Student: The target is ATP synthase subunit delta from an unclassified Bacteroidota bacterium.

Target sequence: MISGIASRRYAKGLLQLAIDNDTLKQQLADMQLITSVFNGSRELQLALVSPVIKDSKKKTIVSEIFAKKVSETTNRLIDILSAKGRLSLLSGTAHAFQDLYNQHAGILEVTIRTAFQMDSKQIDSVVSAFSKSIGLTVQPTIIVDSSLIGGITLTYRDTVIDGSIKNKLEQLTGVLQASAV

Starting minibinder: ASPDEREYARLTKEADKIIKAQKGNPDEEFMDKIADAAEQYNEDVRKAKSVKEKIQAAKLLLKNLRELVRAHQ

The two are predicted to dock like this:
Amino acid sequence: MISGIASRRYAKGLLQLAIDNDTLKQQLADMQLITSVFNGSRELQLALVSPVIKDSKKKTIVSEIFAKKVSETTNRLIDILSAKGRLSLLSGTAHAFQDLYNQHAGILEVTIRTAFQMDSKQIDSVVSAFSKSIGLTVQPTIIVDSSLIGGITLTYRDTVIDGSIKNKLEQLTGVLQASAV
Amino acid sequence: ASPDEREYARLTKEADKIIKAQKGNPDEEFMDKIADAAEQYNEDVRKAKSVKEKIQAAKLLLKNLRELVRAHQ
């Protein structure tokens, strides 16, 4: 992915700056907000990739949405991207930052699809067991899907996992699937 | 506007029509590929020293967008 390389470079710079300034939590929150807004608006995505919308207009659109909601550092990122005619990279930069943050923090994002409703206590137990088993902090997203055959399915991003961690996850998933029956 | 400036405007409007047609497309990987084509175009325009070079950038964008749409179907 060609745009992914450029976005990753901007994201690496933001991550290092946030580490150096002890602003990781605020910078992550800004990147999550940007991702959330883009995910909810195909129209915004299309506007930023349009060759007929002027860069100044793209910056006006982005600033009206974000300028009062994000940090000065994130506003400077928007200014830099605008000056380079690269506002189309804003969403990808925010996504890449979250990936790099997770790698830095030892966080594994996991989607748990389950055939039944789980209460928060059940979710906390499963997440804690996974975290202990693999040595990473697990952040879950729960999706209830009554059509599941095995009762529970795990999906995760394979960014920091070696083969031994994959084996532990598969073993734990098997135990949970057997329990859910 | 010169003939070249009119041609450039025509090409970018045609490319924008293809982009806007993706308004209802839920495929995020496909949209990432659209963003890749847009980034290449932006870089080419930034480096362009003439309207004729901008026309070449717009032609490449249009070609890439048409290919992406064809492959997605």

Tutor: All the structures and binding changes here are computed predictions, not measurements.

Student: With the starting binder as the reference, what does Asp36Pro + Asn42Asp do?

Tutor: That design is predicted to bind more weakly, so the reference stays. In helix 2, Asp36 hydrogen-bonds to the target's Ser3 and rests against its Ile2. Proline keeps neither contact and may strain the helix. Position 42 only grazes the target with either side chain.

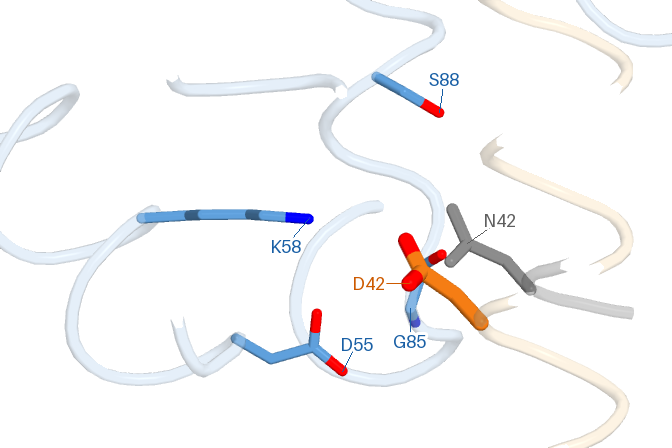
Asn42Asp near target Lys58 and Gly85, with the old side chain gray, the new one orange and target residues blue. Here and below, any dashes link polar atoms that lie close in one sampled model; only those that persist from model to model count as bonds in the text.

Student: What about Asn25Gly + Glu39Gln?

Tutor: Predicted binding is much weaker. Gly25 preserves the loop's backbone hydrogen bond to the target's Arg42, but neutral Gln39 cannot keep the salt bridge to the target's Arg86. The binder's Glu28 also loses its bridge to target Arg42. Lost charge pairing is a plausible cause, though glycine may loosen the loop too.

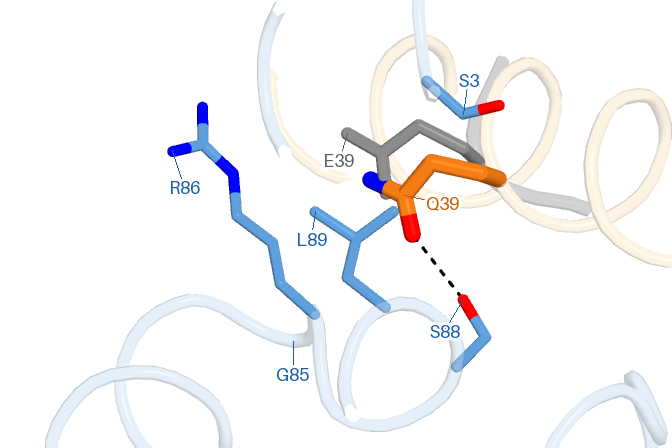
Glu39Gln beside target Arg86 and Leu89.

Student: And Lys13Tyr + Arg46Tyr?

Tutor: It is predicted to bind more weakly. Position 13, in helix 1, just brushes the target's Val52 either way. Tyr46 removes a positive charge near the target's Arg86 but finds no lasting contact, and the binder's Asp36 slips off target Ile2. Neither ring gains a surface to lie on.

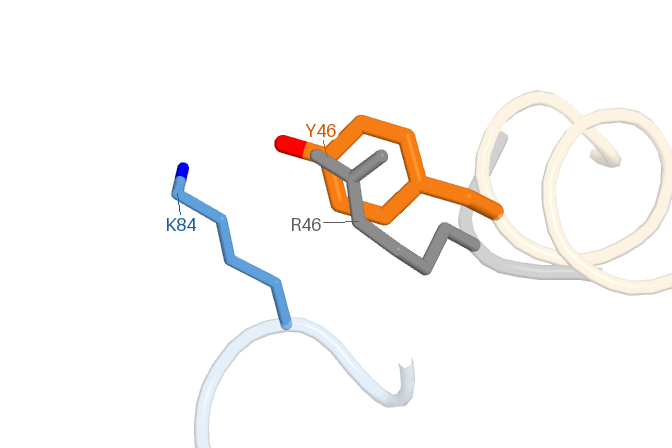
Arg46Tyr near target Lys84.

Student: How does Ile19Thr + Lys20Arg fare?

Tutor: It is predicted to bind much more weakly, and its placement is too uncertain to describe new contacts. In the reference, Ile19 sits against the target's Leu46 and Val49, while Lys20 hardly reaches the target. A smaller, polar threonine probably suits that greasy patch poorly, but the replacements are not separated.

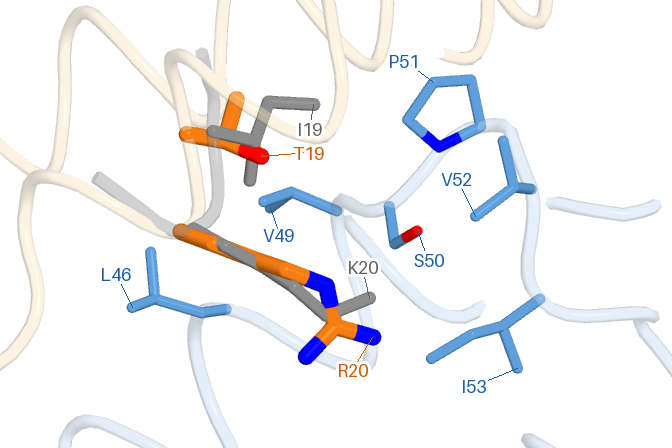
Ile19Thr + Lys20Arg near target Leu46 and Val49.

Student: What happens with Lys23Arg + Asp32Tyr?

Tutor: The pair is predicted to bind more tightly and becomes the reference. Lys23 only skims the target, whereas Arg23 lies along its Leu46 and forms a salt bridge with its Glu43. Asp32 has no stable partner, but Tyr32 covers the target's Ile2, Ser91, Gly92 and His95, hydrogen-bonding to the histidine. Both larger side chains reach underused surface, so either could contribute.

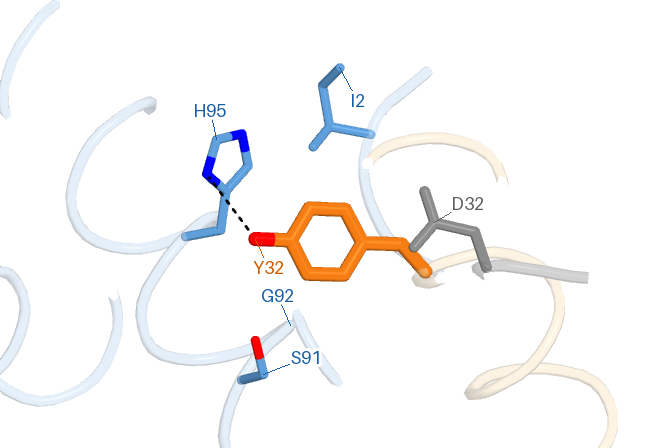
Asp32Tyr with target Ile2, Ser91, Gly92 and His95.

Student: Next, Asp36Glu + Glu43Gln?

Tutor: Binding is predicted to tighten, making this the new reference. Glu36 keeps the aspartate's hydrogen bond to the backbone of target Gly4. Gln43 trades a salt bridge with target Arg86 for a hydrogen bond to the backbone of target Lys84. The binder's Ala35 gains a backbone hydrogen bond to target Ser88, although Tyr32 loses its hydrogen bond. Helix 2 may simply seat better overall.

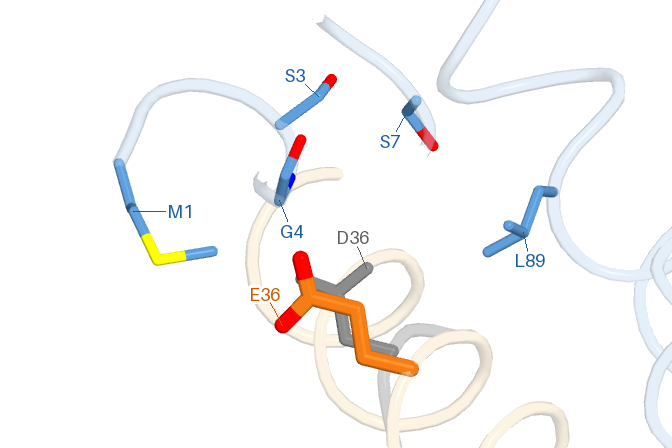
Asp36Glu near target Gly4 and Ser7.

Student: What does Ala35Leu + Arg46Glu give?

Tutor: A design predicted to bind much more weakly. Leu35 meets the target's Gln45 and Val49 instead of its Ser88. Glu46 pairs with target Arg86 but gives up the arginine's contacts with target Ala83 and Lys84. The binder's Ile19 and Tyr32 lose some packing too, suggesting that leucine's bulk may displace the helix.

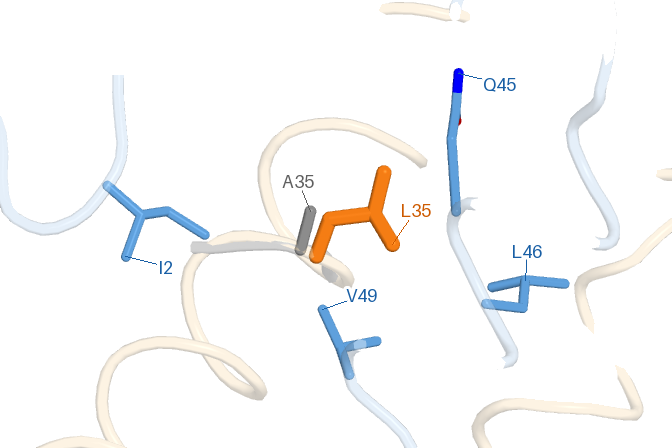
Ala35Leu, with the old binder laid onto the new pose, near target Gln45 and Val49.

Student: And Glu29Arg alone?

Tutor: Predicted binding is about the same, so Glu29 stays. Arginine turns a like-charge encounter with the target's Asp158 into a salt bridge and touches its Ile2. That looks favorable, and the contacts do not explain the lack of gain.

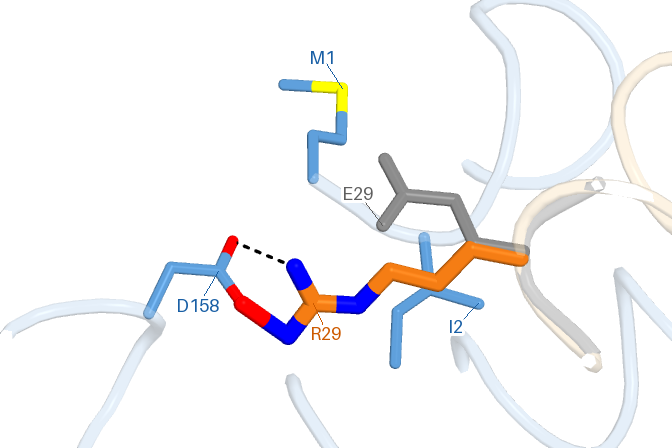
Glu29Arg with target Ile2 and Asp158.

Student: What about Arg46Met + Leu61Ile?

Tutor: This one is predicted to bind more weakly. Methionine still leans on the target's Lys84 but cannot donate arginine's hydrogen bond to the backbone of target Ala83. In helix 3, Ile61, branched closer to its backbone, loses leucine's contact with target Pro51. Either loss could matter.

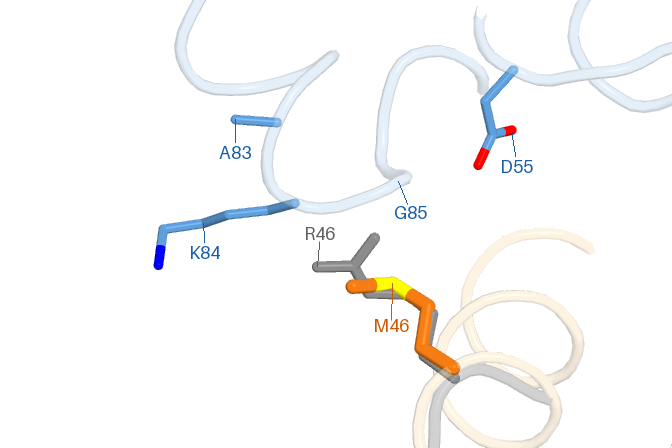
Arg46Met beside target Ala83 and Lys84.

Student: How about Gln22Trp + Glu28Asp?

Tutor: The prediction is weaker binding. Trp22 retains the backbone hydrogen bond to the target's Arg42. Asp28, however, seems too short to keep glutamate's salt bridge to that arginine or its hydrogen bond to target Gln45. The binder's Arg23 also loses its salt bridge, and Asn25 its backbone hydrogen bond.

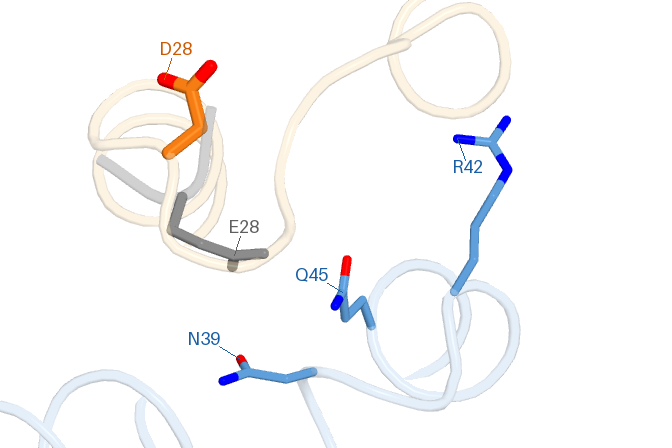
Glu28Asp near target Arg42 and Gln45.

Student: What does Glu39Asp do?

Tutor: It is predicted to bind more tightly, and it becomes the reference. Aspartate keeps the salt bridge to the target's Arg86 and the contact with its Leu89. Meanwhile, the binder's Glu36 gains a hydrogen bond to target Ser7, and Gln43 settles against target Arg86. The shorter acid may let its neighbors fit better while preserving the charge pair.

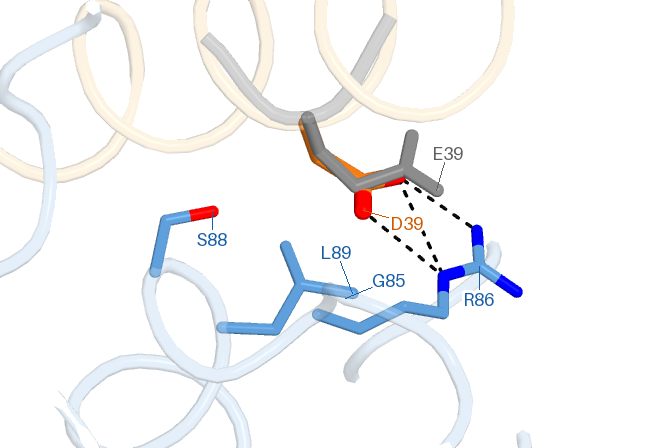
Glu39Asp with target Arg86 and Leu89.

Student: And Arg23Gln + Tyr32Asp?

Tutor: It is predicted to bind much more weakly, in a different pose. Gln23 leaves the target's Glu43 and Leu46 for its Met1. Asp32 pairs with target Arg9, abandoning the patch around target His95 that the tyrosine covers. The new salt bridge apparently cannot make up for those losses.

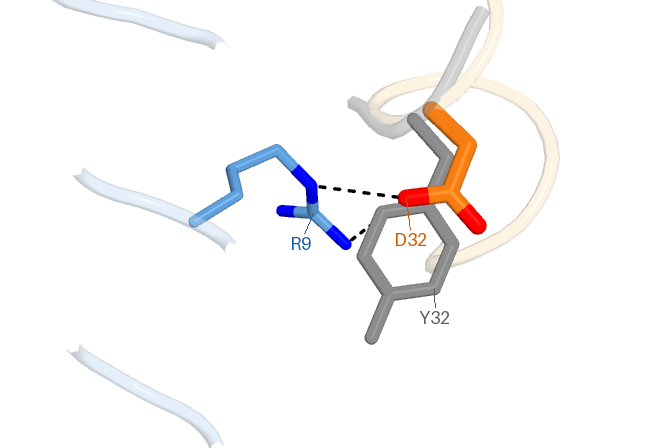
Tyr32Asp, with the old binder laid onto the new pose, near target Arg9.

Student: What about Ile19Val?

Tutor: Predicted binding is essentially unchanged, and the reference keeps isoleucine. Valine still touches the target's Leu46 and Val49. Since it resembles threonine in size, polarity may have been the problem with Thr19, though Lys20Arg accompanied that replacement.

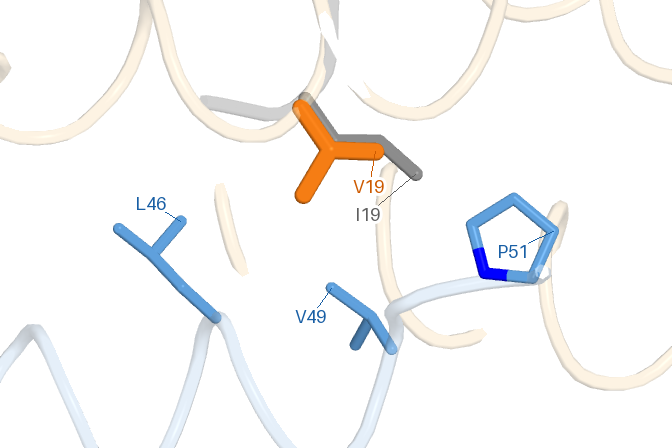
Ile19Val against target Leu46 and Val49.

Student: How does Asn42Asp + Arg46Glu turn out?

Tutor: It is predicted to bind more weakly. In this reference, Asn42 hydrogen-bonds to the backbone of target Gly85, and Arg46 to that of target Ala83 and Lys84. Both acids lose these bonds, probably because carboxylates cannot donate hydrogen bonds to backbone carbonyls.

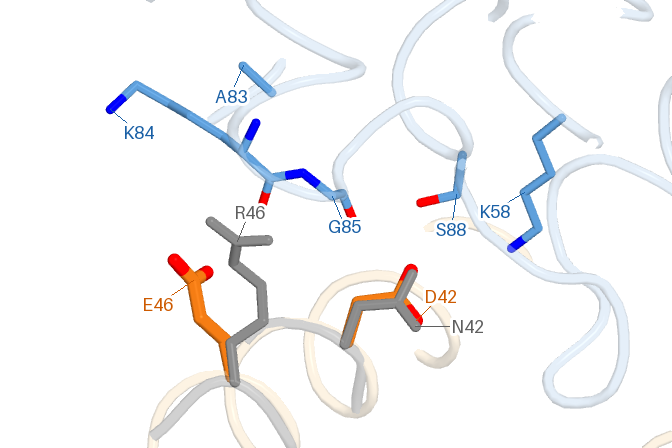
Asn42Asp + Arg46Glu near target Ala83, Lys84 and Gly85.

Student: And Arg23Ile?

Tutor: It is predicted to bind about as tightly, so Arg23 remains. Isoleucine gives up the salt bridge but nestles against the target's Arg42, Glu43 and Leu46. Packing seems able to stand in for charge here.

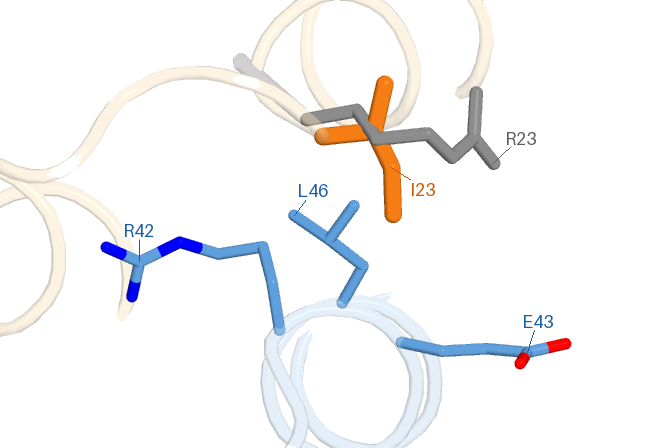
Arg23Ile against target Arg42, Glu43 and Leu46.

Student: What does Met31Arg + Gln43Glu do?

Tutor: Binding is predicted to weaken. Met31 rests on the target's Arg42, whereas Arg31 puts a like charge beside it, despite hydrogen-bonding to target Asn39. The binder's Glu43 loses glutamine's contacts with target Lys84 and Arg86 without recovering its earlier salt bridge. Both could be costly.

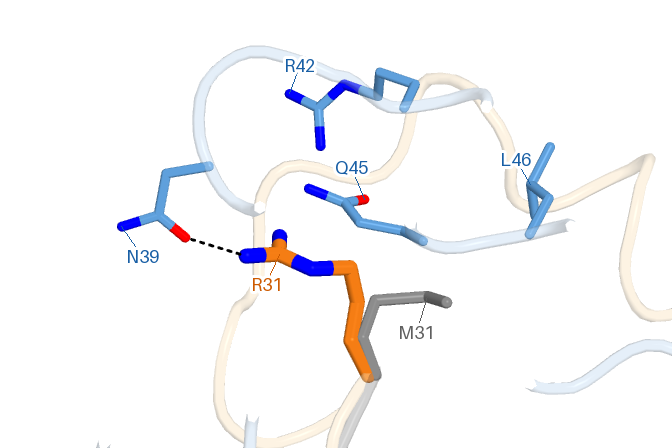
Met31Arg near target Asn39, Arg42 and Gln45.

Student: Which design is best overall?

Tutor: The reference carrying Lys23Arg + Asp32Tyr + Asp36Glu + Glu39Asp + Glu43Gln. It is predicted to bind much more tightly than the start, with a confidently modelled interface.

Final sequence: ASPDEREYARLTKEADKIIKAQRGNPDEEFMYKIAEAADQYNQDVRKAKSVKEKIQAAKLLLKNLRELVRAHQ

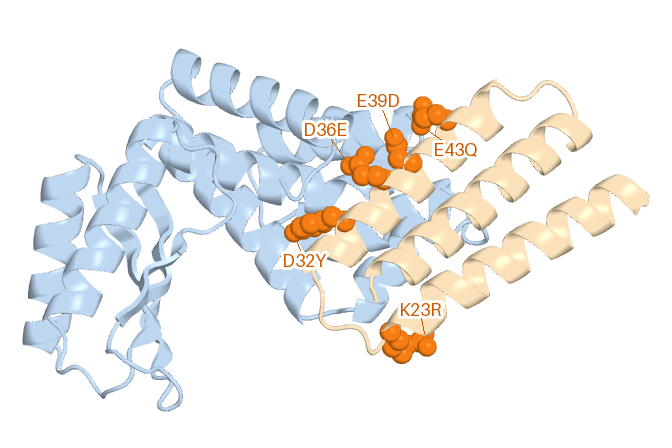
The final complex, with the target pale blue, the binder pale orange and side chains that differ from the start as orange spheres.

Student: So what does this target want from a binder?

Tutor: The predictions favor nonpolar cover for the target's Leu46, Val49 and Pro51, supplied by the binder's Ile19 (or valine), Ile34, Ala38, Tyr41 and Leu61. They favor arginine or isoleucine at binder position 23, methionine at 31, tyrosine at 32 against target Ile2 and His95, and a small residue at 35. Among the binder's acids, Glu36 reaches target Gly4 and Ser7, and the short Asp39 pairs with target Arg86. The target's backbone from Ala83 to Gly85 suits hydrogen-bond donors, here Asn42, Gln43 and Arg46.

The predictions argue against acids at those three donor positions. They also caution against a polar residue at 19, a shorter acid at 28, a positive charge at 31, bulk at 35, proline at 36 and a neutral residue at 39. All these warnings come from paired replacements, so each remains an inference.